Interviewer: The target is a VWFA domain-containing protein from Mytilus.

Target sequence: MVALPTRVCVQAATQIITVKQNDKPADIGFLLDESGSVGNHDFKSNLAFVTNFVDVFDIGDTTAKISLYAFHQEMGNGFYFNCCIDKESVKSSINKINYTSGGEDFEKALAFAKNNMFQKSNGMRDFSVKILLFFTDGRSSVQDGGKLLHQLGFIVYAVGVGNGVDIEQL

Starting binder: MKFFKGNAGLFETEEEYEEYMKKIKEKLEKGEEVFWIYHINTGELIPIDIDDPGAFLFYLDLIILQ

Structure prediction before any mutation:
């Protein structure tokens, strides 16, 4: 019998670890679902999450760079890694992103991340760690595209908002 | 520097972790929403307090950038 995904809840094992702070470069991309099922309020919450995320990192040419795009059935507004030189310019660019309702196309969005966002001509650095966070309302499954990106060396996370049962939709 | 690694990220002490997870549990019991973060390839699912995402962001910053 195949054990279906172990439901990871708030009870997982804990451990003490030792971590060294360092400033290795990372290219961190965000894809934000702006479909009608997400809605303006949740979309703004997702943008706030990204803003808080940016506050944690040192942004610059030798540290972290940020790219973000919203998407519905087409790619929406966003910015590439070469947009911005510091936290304030990144946050300013995030503040320009407005909600556009519509459908969704996760395959197109993931392809855009691979083929457009993570390109040297758009500010990606070959030597950096490549991280992609994509945001969903939990109504669409995470697909083979995320696993394909991981096979190409990306660290890929899905992020969502919910009150207790959305984790079963992944 | 030593940290306590839990589901929701890194904490300076086990007490901080337990308090954080208690807050998440209380929010879920009230029907309030939390962020969830899913690692595509490991299947790990991490609940994060919408109002305090820093433990996961701190974890990501320290672990990935090493």
């Amino acid at each position: 019998m195949v054990a279906l995904p172990t439901r990871v809840c708030v009870q997982a094992a804990t451990q003490i670890i030792t971590v060294k702070q360092n400033d290795k470069p990372a290219d961190i991309g965000f894809l934000l679902d702006e479909s009608g099922s997400v809605g303006n309020h949740d979309f703004k919450s997702n943008l706030a999450f990204v803003t808080n995320f940016v506050d944690v990192f040192d942004i610059g040419d030798t540290t972290a760079k940020i790219s973000l795009y919203a998407f519905h059935q087409e790619m929406g507004n966003g910015f590439y890694f070469n947009c911005c030189i510091d936290k304030e310019s990144v946050k300013s660019s995030i503040n320009k992103i407005n909600y556009t309702s519509g459908g969704e196309d996760f395959e197109k969005a993931l392809a855009f991340a691979k083929n457009n966002m993570f390109q040297k001509s758009n500010g990606m650095r070959d030597f950096s760690v490549k991280i992609l966070l994509f945001f969903t309302d939990g109504r669409s499954s995470v697909q083979d595209g995320g696993k394909l990106l991981h096979q190409l060396g990306f660290i890929v996370y899905a992020v969502g908002v919910g009150n207790g049962v959305d984790i079963e939709q992944l | 520097m030593k940290f306590f690694k839990g589901n929701a990220g890194l904490f300076e002490t086990e007490e901080e972790y337990e308090e954080y997870m208690k807050k998440i549990k209380e929010k879920l019991e009230k029907g309030e929403e939390v962020f969830w973060i899913y690692h595509i390839n490991t299947g790990e699912l991490i609940p994060i307090d919408i109002d305090d995402p820093g433990a996961f962001l701190f974890y990501l910053d320290l672990i990935i950038l090493q």

Designer: All structures and binding effects here are computed estimates, untested by experiment.

Interviewer: Does mutating binder Phe56 to Met raise, lower or preserve binding?

Designer: It is predicted to preserve it, so the parent sequence stays. The side chain trades target Tyr157 for Phe49, plausibly one hydrophobic contact for another.

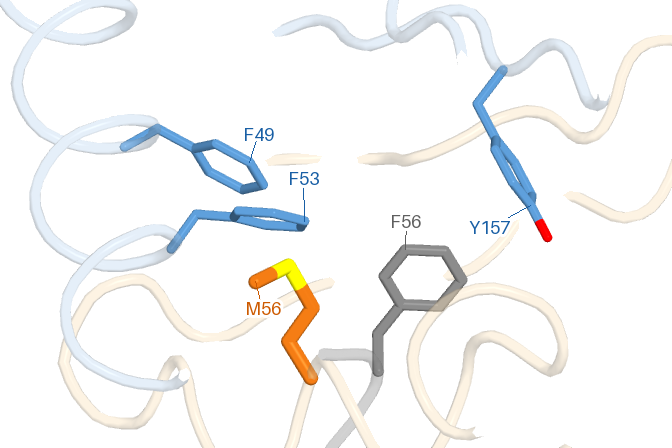
Phe56 to Met, with the old side chain gray, the new one orange, and target Phe49, Phe53 and Tyr157 blue. Here and below, any dashes link polar atoms that lie close in one sampled model; some don't hold up in repeat predictions, and the text doesn't count them.

Interviewer: Is binder Ile40 to Val worth it?

Designer: Not for binding; no change is expected, and Ile stays. The shorter loop residue loses target Lys147 but still touches Gly146 and keeps its backbone hydrogen bond with Val156.

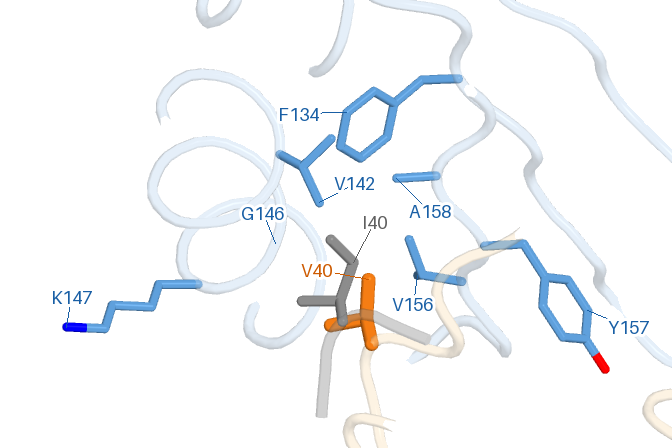
Ile40 to Val, near target Gly146, Lys147 and Val156.

Interviewer: True or false: binder Asn41 to Glu strengthens binding.

Designer: True in the prediction, and it enters the parent sequence. This loop residue still lies against target His150 but loses its hydrogen bond there, so the contacts don't explain the gain.

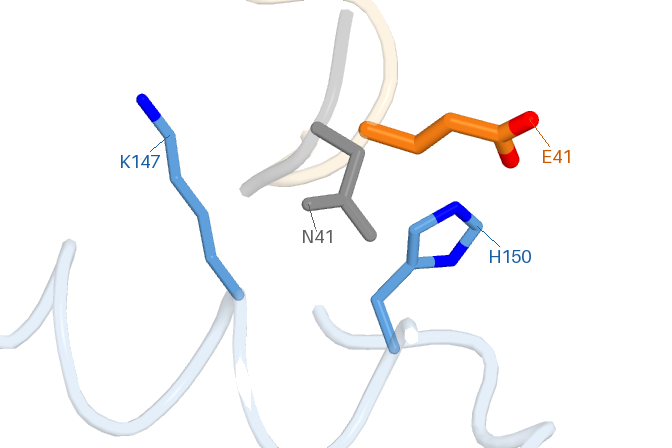
Asn41 to Glu, with target Lys147 and His150.

Interviewer: Is binder Ala55 to Leu a gain or a loss?

Designer: A predicted loss, so it is dropped. Neither side chain, in the second helix, steadily touches the target. However, the binder shifts, and its N-terminus loses backbone hydrogen bonds with target Ile17 and Val19.

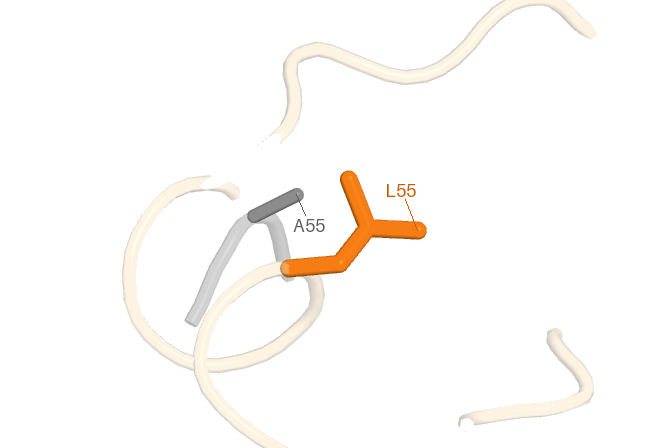
Ala55 to Leu, with no target residue close enough to draw.

Interviewer: What do binder Phe35 to Lys and Pro53 to Ala do together?

Designer: They lower predicted binding sharply, leaving no reliable docked arrangement, and are discarded. Phe35, on the first strand, covered target Ser45, Phe49 and Val161, while Pro53 met Phe49 and Asn52. A charge probably suits that greasy patch poorly, but either mutation could be responsible.

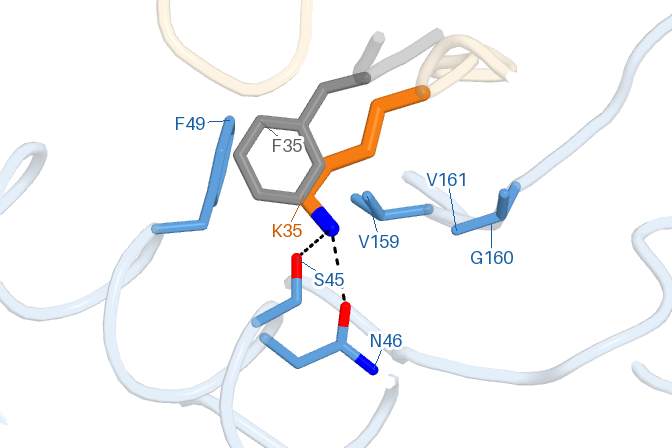
Phe35 to Lys, near target Ser45, Phe49 and Val161.

Interviewer: Is binder Ala55 to Leu worth pairing with Leu57 to Ala?

Designer: Probably, yes. A gain is predicted, and both join the parent sequence. The binder shifts and loses the N-terminal bonds again, with Leu55 just grazing target Val10. Position 57 gives up target Phe49 and Asn52, keeps Phe53 and Val56, and gains Phe57. Since Leu55 alone hurts, Ala57 makes the difference here, perhaps by letting the helix settle better.

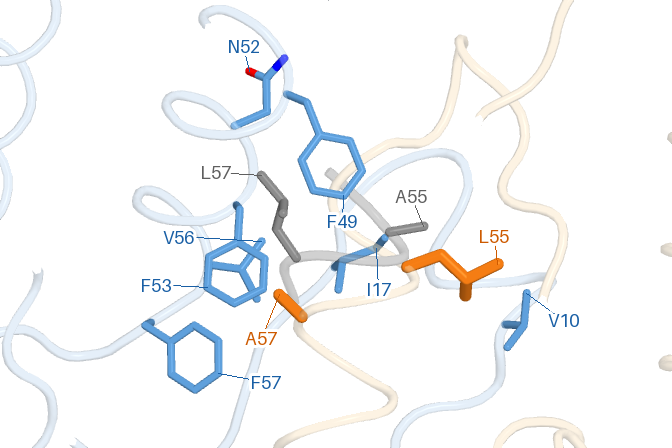
Leu57 to Ala and Ala55 to Leu, with target Val10, Phe53, Val56 and Phe57.

Interviewer: True or false: binder Tyr20 to Phe with Leu28 to Glu strengthens binding.

Designer: False; predicted binding is far weaker, and neither is kept. Both sit in the first helix, where position 20 makes no steady target contact. Leu28 rested on target Asn163 and Ile167, whereas Glu only brushes the stretch from Gly162 to Val165 as the binder shifts. This round can't separate the two mutations.

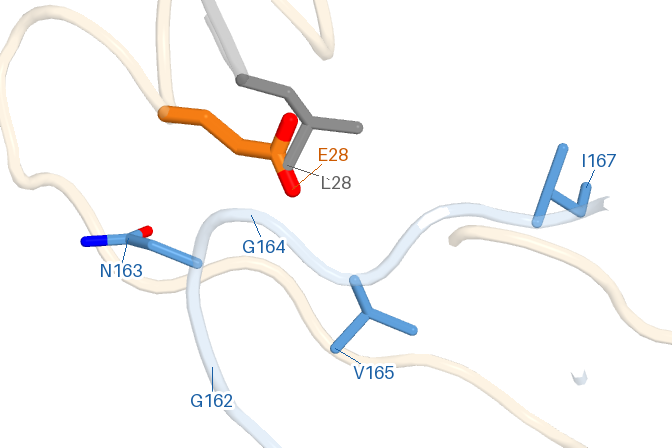
Leu28 to Glu, near target Gly162, Asn163 and Ile167.

Interviewer: Binder Glu41 to Asp with Ala57 to Gln: gain or loss?

Designer: A large predicted loss, so the parent sequence stands. Asp41 adds a hydrogen bond to target His150, while Gln57 swaps target Phe53 for Ile17, and the binder moves. A longer, polar side chain may fit that hydrophobic surface badly, though its effect isn't isolated.

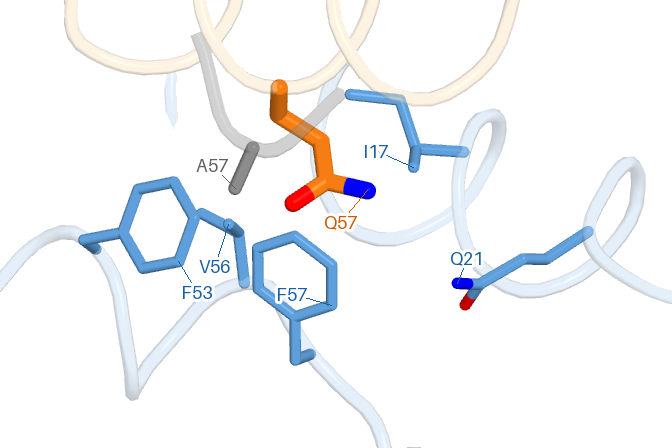
Ala57 to Gln, with target Ile17, Phe53, Val56 and Phe57.

Interviewer: How does binder Leu28 to Glu alone affect binding?

Designer: It lowers it greatly in the model, so Leu stays. Contact with target Ile167 disappears, the binder shifts, and its Gly31 loses a backbone hydrogen bond to target Asn163. This mutation is damaging without Phe20, suggesting that a hydrophobic side chain anchors this edge.

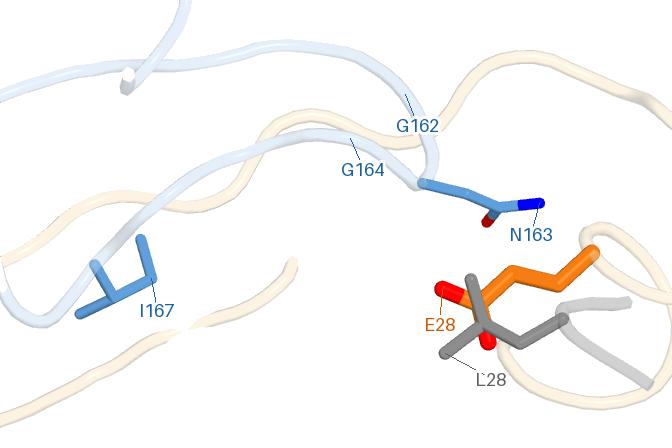
Leu28 to Glu, beside target Asn163 and Ile167.

Interviewer: Are binder Glu16 to Lys and Leu62 to Ala worthwhile?

Designer: No change in binding is expected, and neither is adopted. Neither helical position holds a steady target contact before or after.

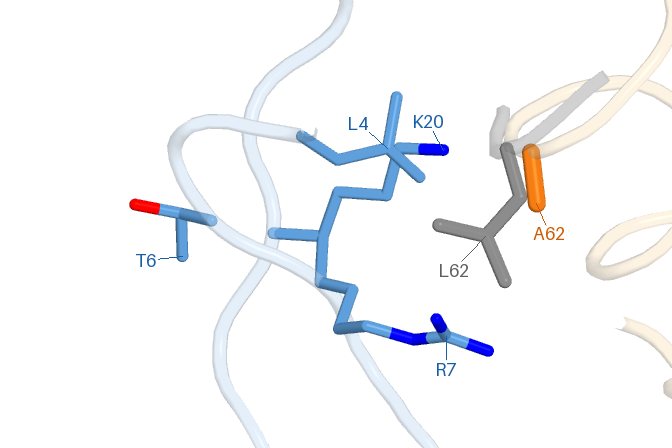
Leu62 to Ala, with target Leu4, Thr6, Arg7 and Lys20.

Interviewer: True or false: binder Phe56 to Trp improves binding.

Designer: False; predicted binding drops steeply, and Phe stays. It now nestles among target Phe49, Phe53, Leu133 and Tyr157. Trp loses Tyr157, but so did the tolerated Met in an earlier parent sequence, so excess bulk seems the likelier problem.

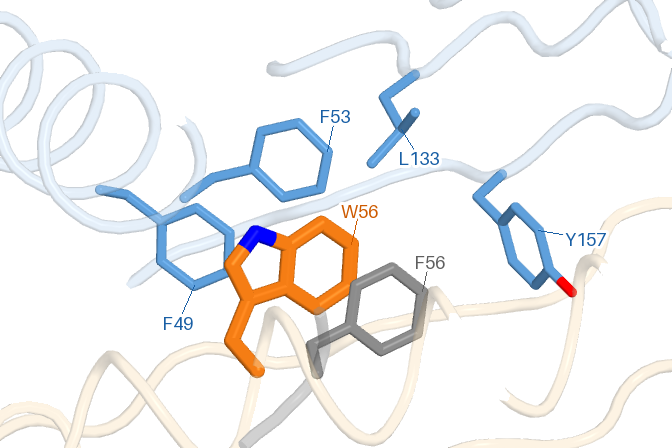
Phe56 to Trp, among target Phe49, Phe53, Leu133 and Tyr157.

Interviewer: Would you call binder Tyr38 to Glu a gain or a loss?

Designer: Neither; the prediction is a wash, and Tyr remains. This strand residue exchanges packing and a hydrogen bond with target Gln143 for a salt bridge with Arg139, perhaps an even trade. Its backbone bond with target Ala158 survives.

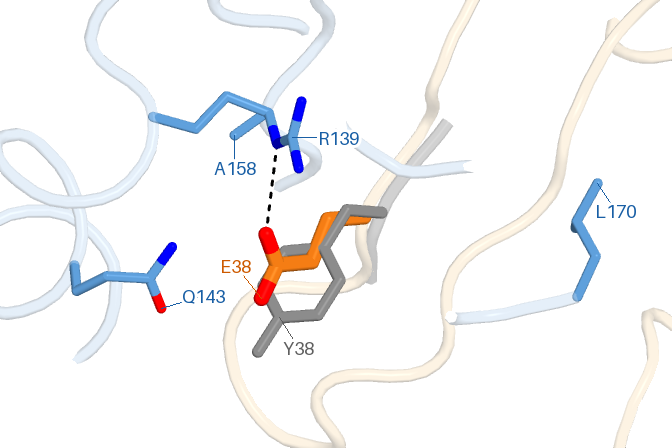
Tyr38 to Glu, with target Arg139, Gln143 and Ala158.

Interviewer: Does binder Leu10 to Ile raise, lower or preserve binding?

Designer: It preserves predicted binding and isn't carried forward. Leu, in a loop, leans on target Val10, while Ile only skims Val8 and Val10, suggesting this contact matters little.

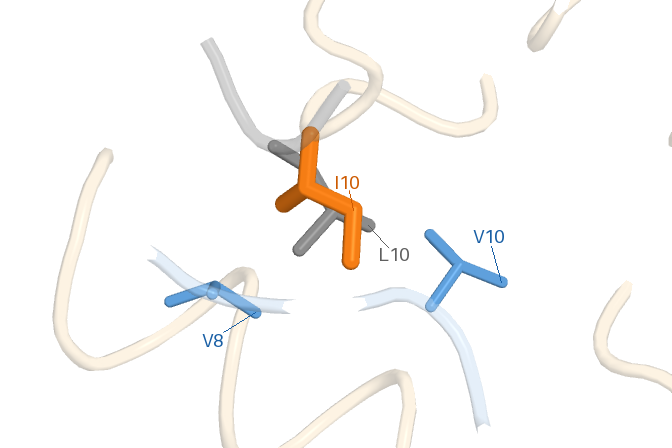
Leu10 to Ile, near target Val8 and Val10.

Interviewer: How about binder Ile37 to Val plus Asp61 to Lys?

Designer: Probably worth it; binding is predicted to rise, and both enter the parent sequence. Val37 retains the strand's contacts with target Phe49, Tyr157 and Val159. In the second helix, Asp61 hardly reached the target, whereas Lys forms a salt bridge with target Asp23 and lies along Val56 and Phe57. That could help, but neither mutation is assessed alone.

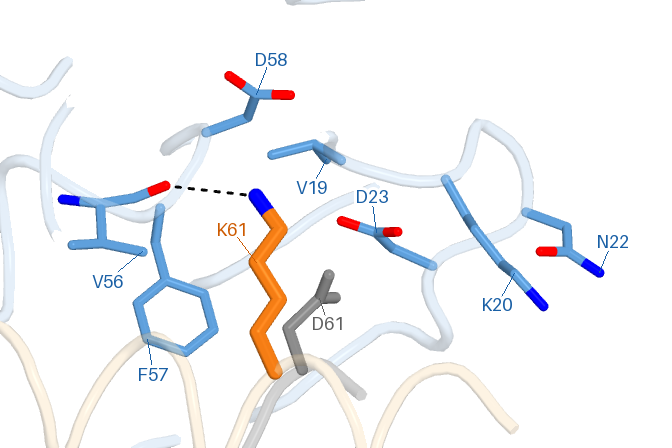
Asp61 to Lys, with target Asp23, Val56 and Phe57.

Interviewer: True or false: binder Lys23 to Glu with Trp36 to Tyr strengthens binding.

Designer: False; modelled binding is essentially unchanged, so both are left out. Position 23 has no steady target contact either way. Tyr36 loses target Leu170 and a hydrogen bond to Gly162, but packs against Gly160, Val161 and Val165 and keeps the backbone pairing with Gly160.

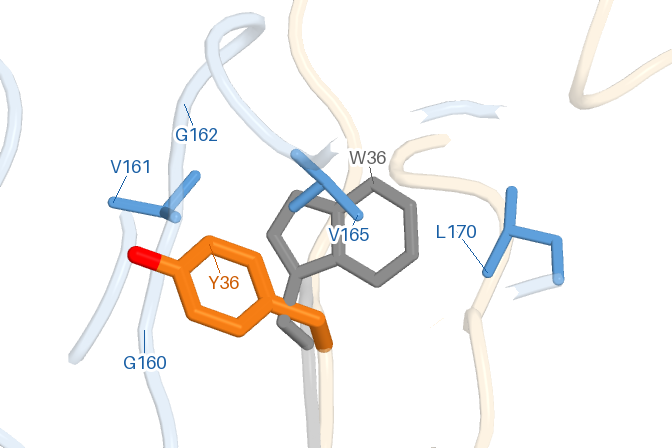
Trp36 to Tyr, near target Gly160, Gly162, Val165 and Leu170.

Interviewer: Is binder Phe58 to Asp a gain or a loss?

Designer: Seemingly neither in the model, so Phe stays. Its packing from the second helix onto target Ile17 and Val56 mostly vanishes, and binder Lys61 loses its salt bridge. Binder Ile40 gains a backbone bond to target Gln143, so the losses may be minor or offset.

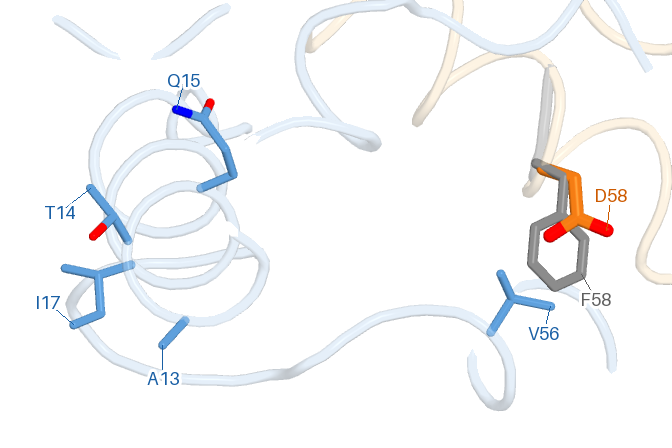
Phe58 to Asp, with target Ile17 and Val56.

Interviewer: What happens with binder Phe11 to Val and Ala57 to Trp?

Designer: Predicted binding falls a long way, and both are rejected. Loop position 11 loses a faint touch on target Val10. Trp57 adds target Phe49 and Leu133 to its contacts, but the binder shifts and its Lys61 salt bridge breaks. Crowding would fit the other results at 57, though Val11 may contribute.

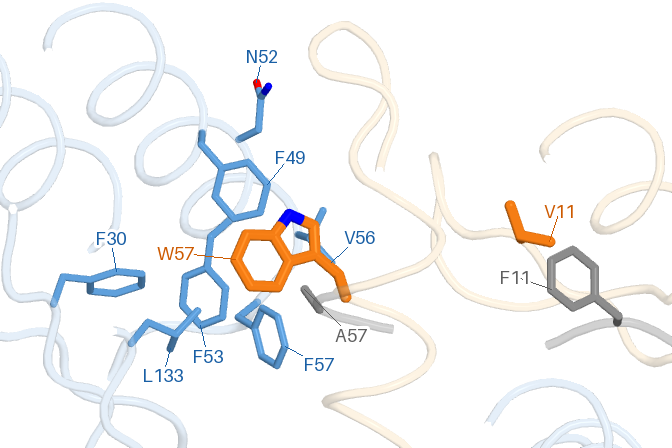
Ala57 to Trp and Phe11 to Val, with target Phe49, Phe53, Phe57 and Leu133.

Interviewer: Are binder Pro53 to Arg and Leu65 to Val worth making?

Designer: Probably not; a large drop is predicted, so the parent sequence holds. At opposite ends of the second helix, Arg53 still meets target Phe49 and Asn52, and Val65, like Leu, only grazes target Asp23 and Lys24. The contacts offer no clear explanation.

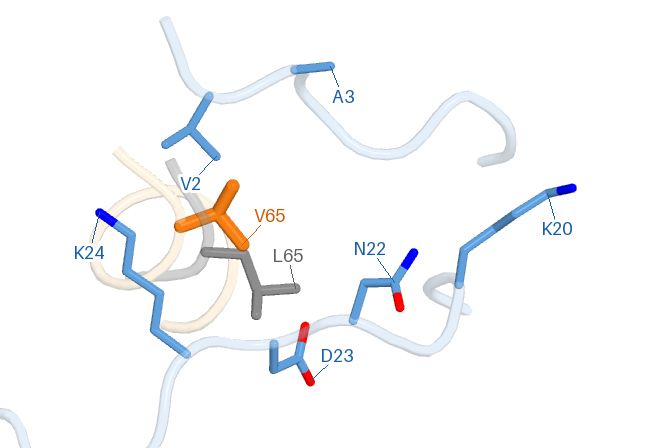
Leu65 to Val, near target Asn22, Asp23 and Lys24.

Interviewer: Which design comes out best?

Designer: The one carrying Ile37 to Val, Asn41 to Glu, Ala55 to Leu, Leu57 to Ala and Asp61 to Lys, which is predicted to bind far better than the start.

Final sequence: MKFFKGNAGLFETEEEYEEYMKKIKEKLEKGEEVFWVYHIETGELIPIDIDDPGLFAFYLKLIILQ

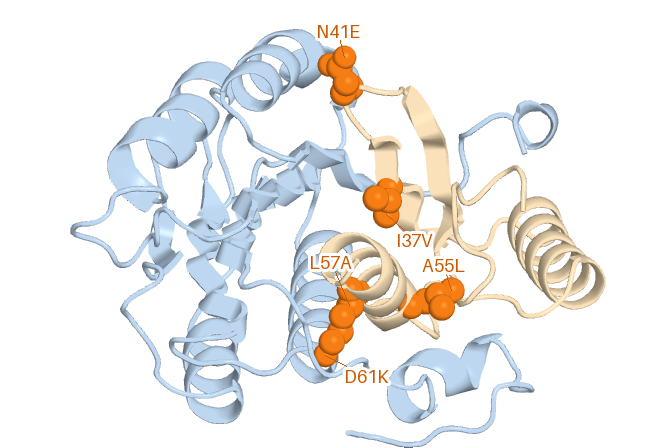
The final complex, with the target pale blue, the binder pale orange and mutated side chains as orange spheres.

Interviewer: What does this target want from a binder?

Designer: The predictions favor a binder strand whose backbone, at positions 34, 36, 38 and 40, pairs with the target from Gly162 to Val156. Side chains at 36, 38 and 40 tolerate some variation. Hydrophobic binder residues 35 and 37 cover target Phe49, and Leu28 rests on target Ile167.

In the second helix, they favor binder Phe56 and Leu60 against target Phe53 and Tyr157, with a small Ala at 57. At the edges, they favor binder Glu41 by target His150, and Lys61 near target Asp23 in combination with Val37.

Avoid Glu at binder position 28 and Trp at 56. Be wary of Lys at 35, large residues at 57 and replacing Pro53, though those losses all come from paired mutations. An added hydrogen bond, salt bridge or packing contact does not guarantee better predicted binding.